Scientist: The target is a polymerase nucleotidyl transferase domain-containing protein.

Target sequence: MSKIATVEDGVRLCKQLYPLLKTVGLFPALSGGLLYKEGERKDIDIVIFRHRQDLEAFEMNDVIVQVCFKACGVEITNFYGFVTKAKWEGFDVDFFNPETKITNLEDVYE

Starting minibinder: RKYPTMDESKALMREIAREGSTALVRIPVLAVDGDNVTPYVLHVRRNGDRFVIVEVEPVTLEEIQ

The predicted pose of the binder on its target:
Amino acid sequence: MSKIATVEDGVRLCKQLYPLLKTVGLFPALSGGLLYKEGERKDIDIVIFRHRQDLEAFEMNDVIVQVCFKACGVEITNFYGFVTKAKWEGFDVDFFNPETKITNLEDVYE
Amino acid sequence: RKYPTMDESKALMREIAREGSTALVRIPVLAVDGDNVTPYVLHVRRNGDRFVIVEVEPVTLEEIQ
């Protein structure tokens, strides 16, 4: 059973991620339902994007990105194309790369 | 509400990926830069085999909410 999140939880996660993501040229940002409505949400939605547009594009499953997540206590549970699902401090977290490859947005069924 | 939800944005991006559209997707975010928390809208468009951010627009929190 996951915790219920607030905007403050999302901002705190981003603040923990930022020092590490900065070293690889990335920004964390809060998005999704917490951004539109004050109150409580079941999920924290985080967008990860390049610090500058002249940096090389990244994928959420890049090893260097995953090392940053692990160092912050973020446990990745699944990669579902364009959404990386994770747990952090008992919260459900979705990570999203808005500059993802087109193939990551196509449903893949076995 | 002025901007799509995250689910709506994902659905638009999935449709664009399927159809090869060059439509613009606008994703509001609250970016964290150390101690600074700054609202932006990311303007995202398909470019070849991936999406790219073509503009990072500064906005106010009121404009998003």

Every structure and outcome here reflects what a computation predicts, with nothing measured at the bench.

What does M13L do in the binder's first helix?

Colleague: The calculation has no real preference, so the parent stays. Binder Met13 reaches target Phe96, Pro98 and Leu105, while the shorter leucine keeps only Phe96. That extra reach appears dispensable here.

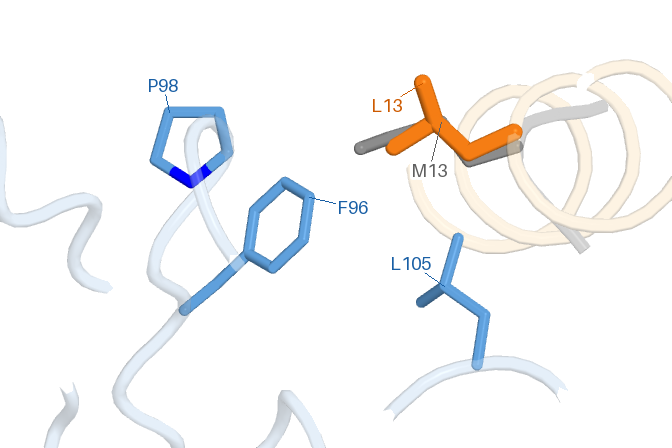
M13L beside Phe96, Pro98 and Leu105, with the old side chain gray, the new one orange and target residues blue. Only one of the repeated predictions is pictured each time, with dashes for its possible hydrogen bonds; the description keeps to bonds found in a majority of the models.

Scientist: How about K10I in that helix, with L30Q in the first strand?

Colleague: The pair is predicted to be tolerated, without displacing the parent. Binder position 10 keeps target Phe82 and trades Val83 for Phe96. Gln30 loses side-chain contact with the target's own Leu30 but retains Leu35 and the backbone hydrogen bond to Leu30. That bond needs no particular side chain, which may explain why a polar residue fits.

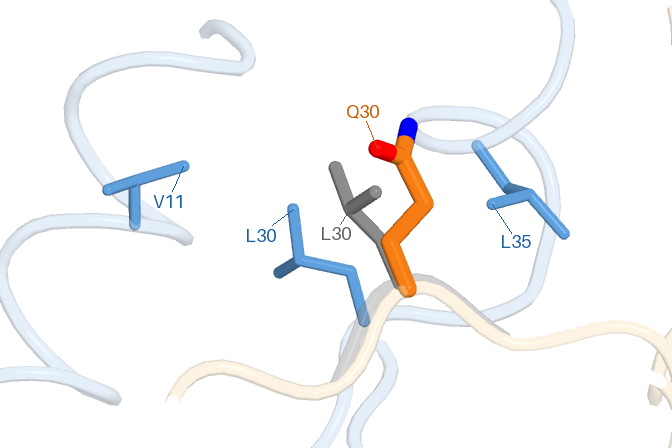
L30Q with target Val11, Leu30 and Leu35.

Scientist: And R46K, in the second strand?

Colleague: Predicted binding is about the same, and Arg46 remains. Both long, positively charged side chains lie against target Ile102, so the tip that distinguishes them probably matters little.

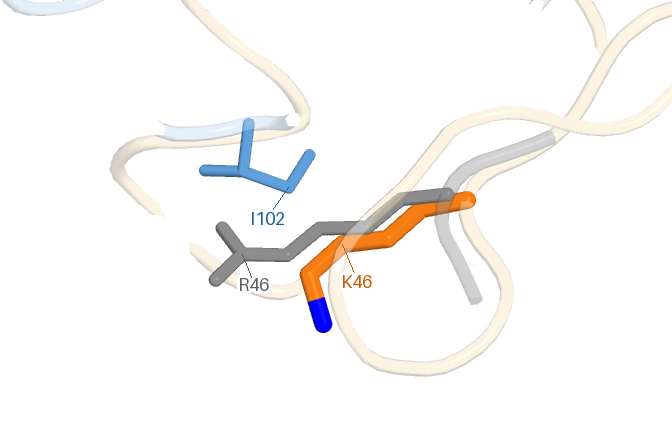
R46K next to target Ile102.

Scientist: What happens with T5Y and V44G together?

Colleague: This variant is disfavored by the calculation and is dropped. In the binder's opening loop, Tyr5 rests against target Tyr36, which threonine only grazes. In the second strand, Gly44 gives up valine's contact with target Pro98, and binder Lys10 also loses Phe82 and Val83. Glycine removes a nonpolar surface and tends to destabilize strands, a plausible cost, though neither replacement appears alone.

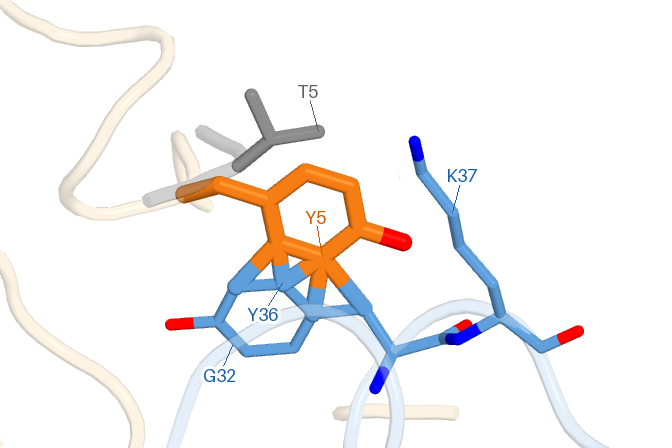
T5Y with target Gly32, Tyr36 and Lys37.

Scientist: What about I53L, in the third strand?

Colleague: It comes out ahead in the prediction and becomes the parent. Leucine preserves the backbone hydrogen bond and side-chain contact with target Glu99, but loses isoleucine's contact with Phe49. With no new contact appearing, the interface doesn't explain the gain.

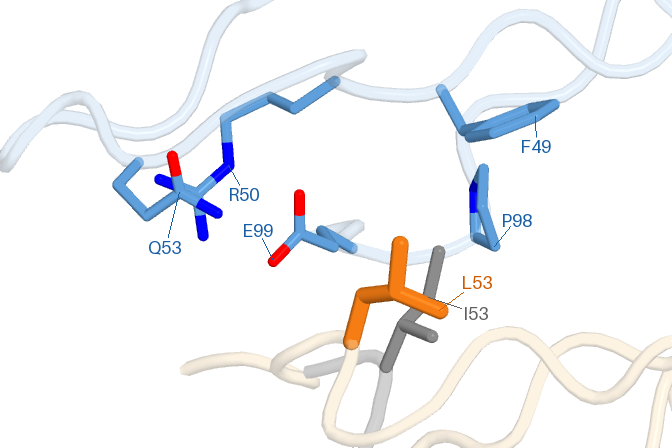
I53L among target Phe49, Arg50, Gln53, Pro98 and Glu99.

Scientist: With Leu53 in place, how does K10M fare?

Colleague: It is predicted to bind about as well, so we keep Lys10. Methionine adds target Phe96 to the Phe82 contact, while binder Met13 shifts from Phe96 to Phe82. The helix seems merely to redistribute its contacts over the same aromatic patch.

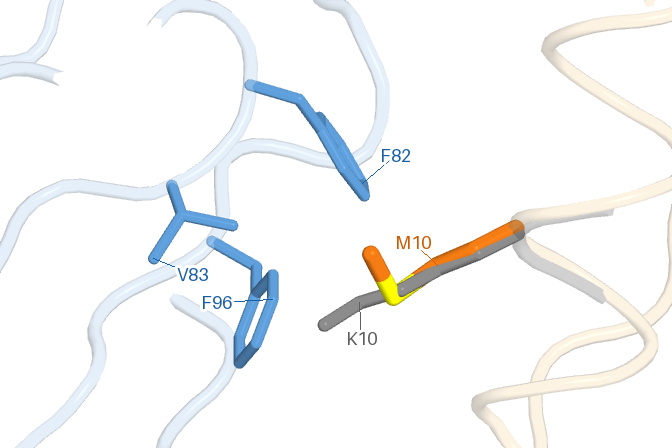
K10M near target Phe82, Val83 and Phe96.

Scientist: Farther along the helix, what does A17V do?

Colleague: The prediction is essentially unchanged, and the parent stands. Alanine already meets target Ile102 and Leu105, and valine adds Glu106. There seems to be room for a larger group, but little reward for putting nonpolar surface beside an acid.

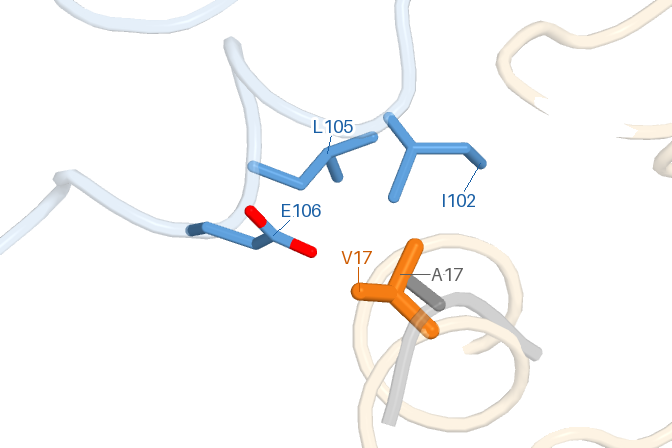
A17V with target Ile102, Leu105 and Glu106.

Scientist: And A31T combined with F51M?

Colleague: They come out level in the prediction, so neither is adopted. In the first strand, Thr31 touches target Ala29 and Phe49, where alanine makes little contact. In the third, Met51 keeps phenylalanine's contacts with target Glu99, Ile102 and Leu105, plus the backbone hydrogen bond to Thr100. A flexible hydrophobic chain can apparently stand in for the ring, at least alongside Thr31.

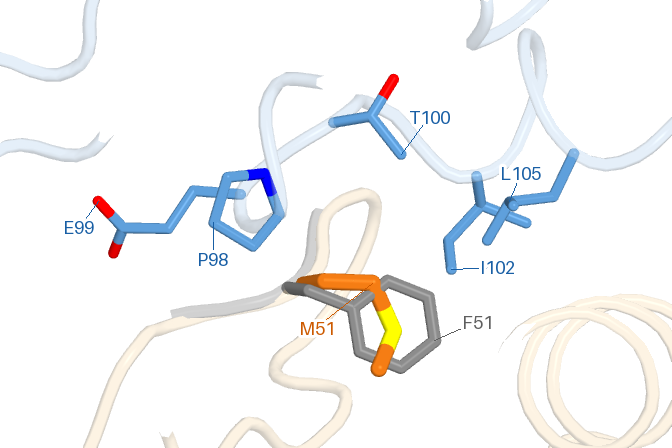
F51M beside target Pro98, Glu99, Thr100, Ile102 and Leu105.

Scientist: What comes of D33L with Q65F?

Colleague: The calculation neither favors nor disfavors them, and the parent is retained. At the end of the first strand, Leu33 adds target Phe27 to aspartate's contact with Tyr18. At the binder's tail, Phe65 leans on target Leu35 in place of glutamine's hydrogen bond to its backbone. The added hydrophobic contact may simply offset what is lost.

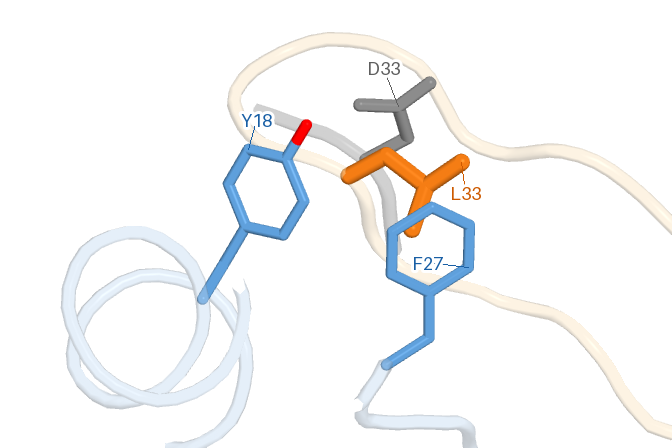
D33L with target Tyr18 and Phe27.

Scientist: How does M6S do, at the start of the first helix?

Colleague: It is predicted to be tolerated, with no advantage, so Met6 stays. Serine loses the contact with target Phe96 but keeps the backbone hydrogen bond to Tyr36. Methionine's side chain seems to contribute little.

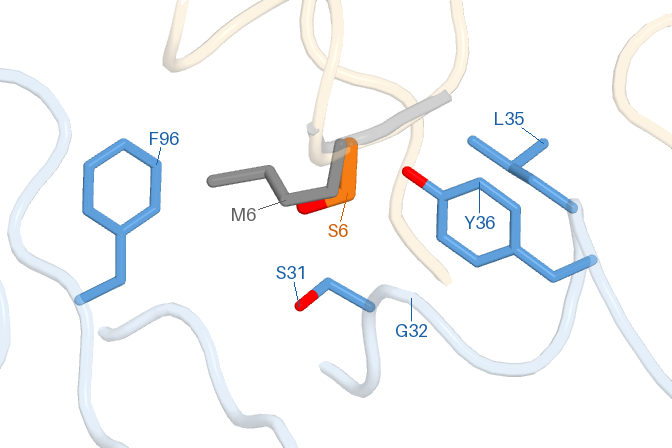
M6S near target Ser31, Gly32, Leu35, Tyr36 and Phe96.

Scientist: What about V44I together with F51Q?

Colleague: That variant is predicted to bind far worse and is discarded. Ile44 still meets target Pro98. Gln51 keeps Glu99, Leu105 and the backbone bond to Thr100, and gains Pro98, but loses Ile102, as does binder Ala17. Since the variant with methionine holds up, a polar amide in this hydrophobic patch is a reasonable suspect. Extra bulk at position 44 could also contribute.

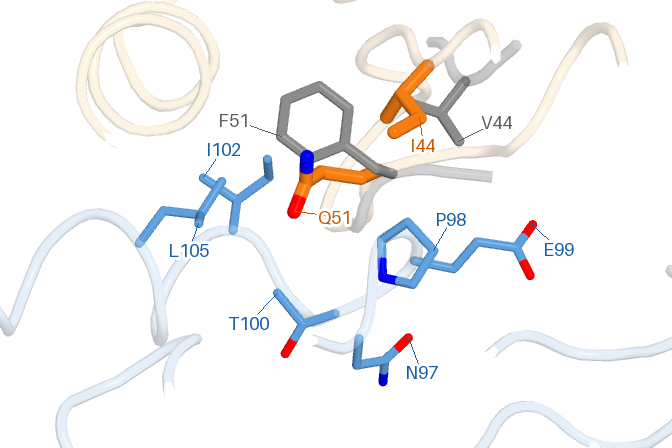
F51Q and V44I with target Asn97, Pro98, Glu99, Thr100, Ile102 and Leu105.

Scientist: And M6H?

Colleague: Predicted binding hardly moves, leaving the parent in place. Histidine keeps target Phe96 and adds Ser31 and Gly32, but the backbone bond to Tyr36 disappears. Those changes may cancel.

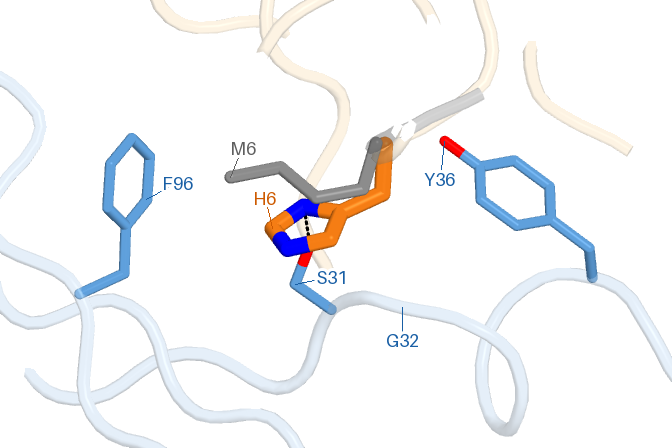
M6H beside target Ser31, Gly32, Tyr36 and Phe96.

Scientist: What do L42V and V44K do, both in the second strand?

Colleague: Together they are predicted to be highly damaging, so neither is kept. Val42 still touches target Phe49, while Lys44 keeps Pro98 and forms a salt bridge with Glu99. Taking a charge out of water next to Pro98 may cost more than the bridge returns, or the shorter Val42 may fill its space poorly. Every variant that replaces Val44 falls behind, but each carries another replacement too.

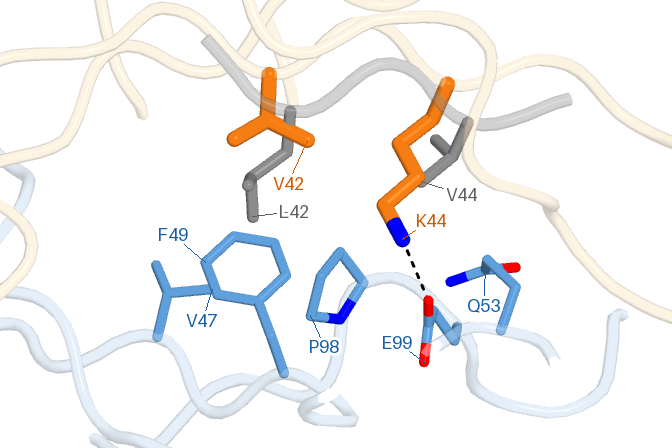
V44K and L42V with target Val47, Phe49, Gln53, Pro98 and Glu99.

Scientist: How does M6F fare with V52R?

Colleague: The combination is predicted to strengthen binding and becomes the parent. Phe6 keeps target Phe96 and the backbone bond to Tyr36 while adding Ser31, Gly32 and Val47. In the third strand, where valine scarcely reaches the target, Arg52 forms a salt bridge with Glu99, though it also approaches the like-charged target Arg50. Unlike histidine, phenylalanine extends its contacts without giving up the hydrogen bond. Still, the gain could come from the ring, the salt bridge or both.

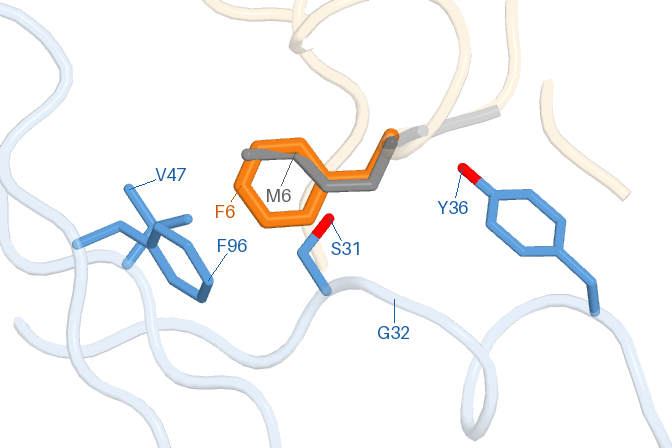
M6F among target Ser31, Gly32, Tyr36, Val47 and Phe96.

Scientist: On that parent, what does D33E do?

Colleague: It makes no clear difference to the prediction, so Asp33 remains. Glutamate still touches target Tyr18, but its hydrogen bond goes to His51 instead of Tyr18. This looks like an even exchange of polar partners.

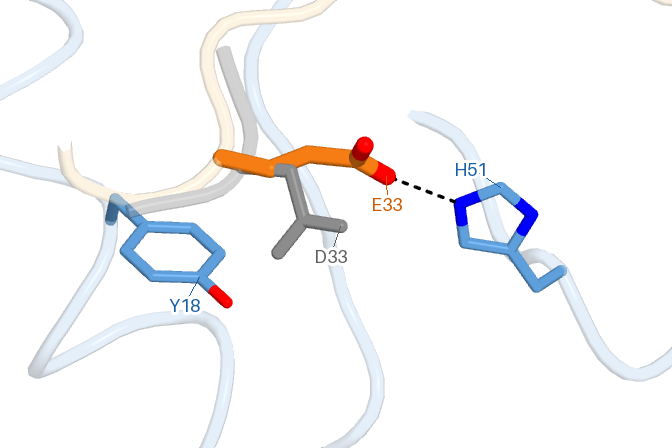
D33E with target Tyr18 and His51.

Scientist: And P28F, in the first strand?

Colleague: It is predicted to weaken binding, and the parent keeps Pro28. Phenylalanine preserves the backbone bond to target Ser31 and the contact with Leu35, and adds Tyr36. However, binder Gln65 loses its hydrogen bond to the Leu35 backbone. The ring may crowd that corner, or proline's rigidity may help shape the strand.

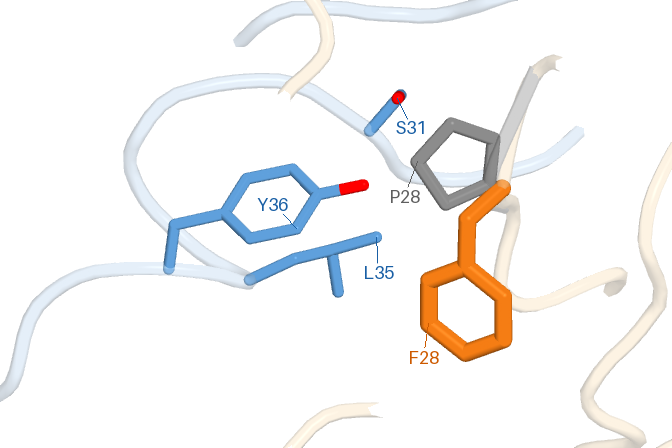
P28F beside target Ser31, Leu35 and Tyr36.

Scientist: Which design is best overall?

Colleague: The one carrying I53L, M6F and V52R. It comes out far ahead of the start in the prediction, and its interface is modelled with confidence.

Final sequence: RKYPTFDESKALMREIAREGSTALVRIPVLAVDGDNVTPYVLHVRRNGDRFRLVEVEPVTLEEIQ

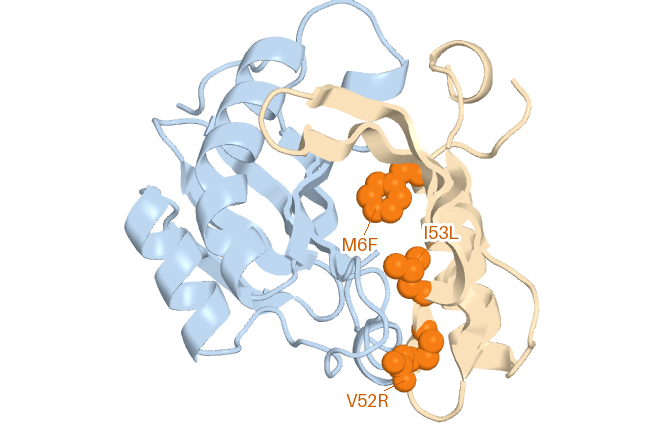
The whole final complex, with the target pale blue, the binder pale orange and side chains that differ from the start shown as orange spheres.

Scientist: So what does this target want from a binder?

Colleague: The predictions favor a framework of backbone hydrogen bonds with hydrophobic side chains around it. Binder Leu30 and Val32 pair with target Leu30 and Pro28, while binder Asp49, Phe51 and Leu53 bond to target Ile102, Thr100 and Glu99. Binder Arg50 adds a salt bridge to target Glu59, though no variant probes it.

For binder side chains, they favor leucine over isoleucine at 53, and phenylalanine at 6 together with arginine at 52, reaching target Phe96 and Glu99 respectively. Position 51 appears to need a sizable hydrophobic residue against target Ile102 and Leu105. Leu42 against target Phe49, Val44 against Pro98 and proline at 28 are best retained. Positions 10, 13, 17, 30, 31, 33, 46 and 65 accept the replacements tried, without predicted benefit.

The calculation disfavors a bulky ring at 28 and, with less certainty about the individual culprit, glutamine at 51 and glycine, isoleucine or lysine at 44. Added contacts alone are a poor guide, since even a new salt bridge can accompany much weaker predicted binding.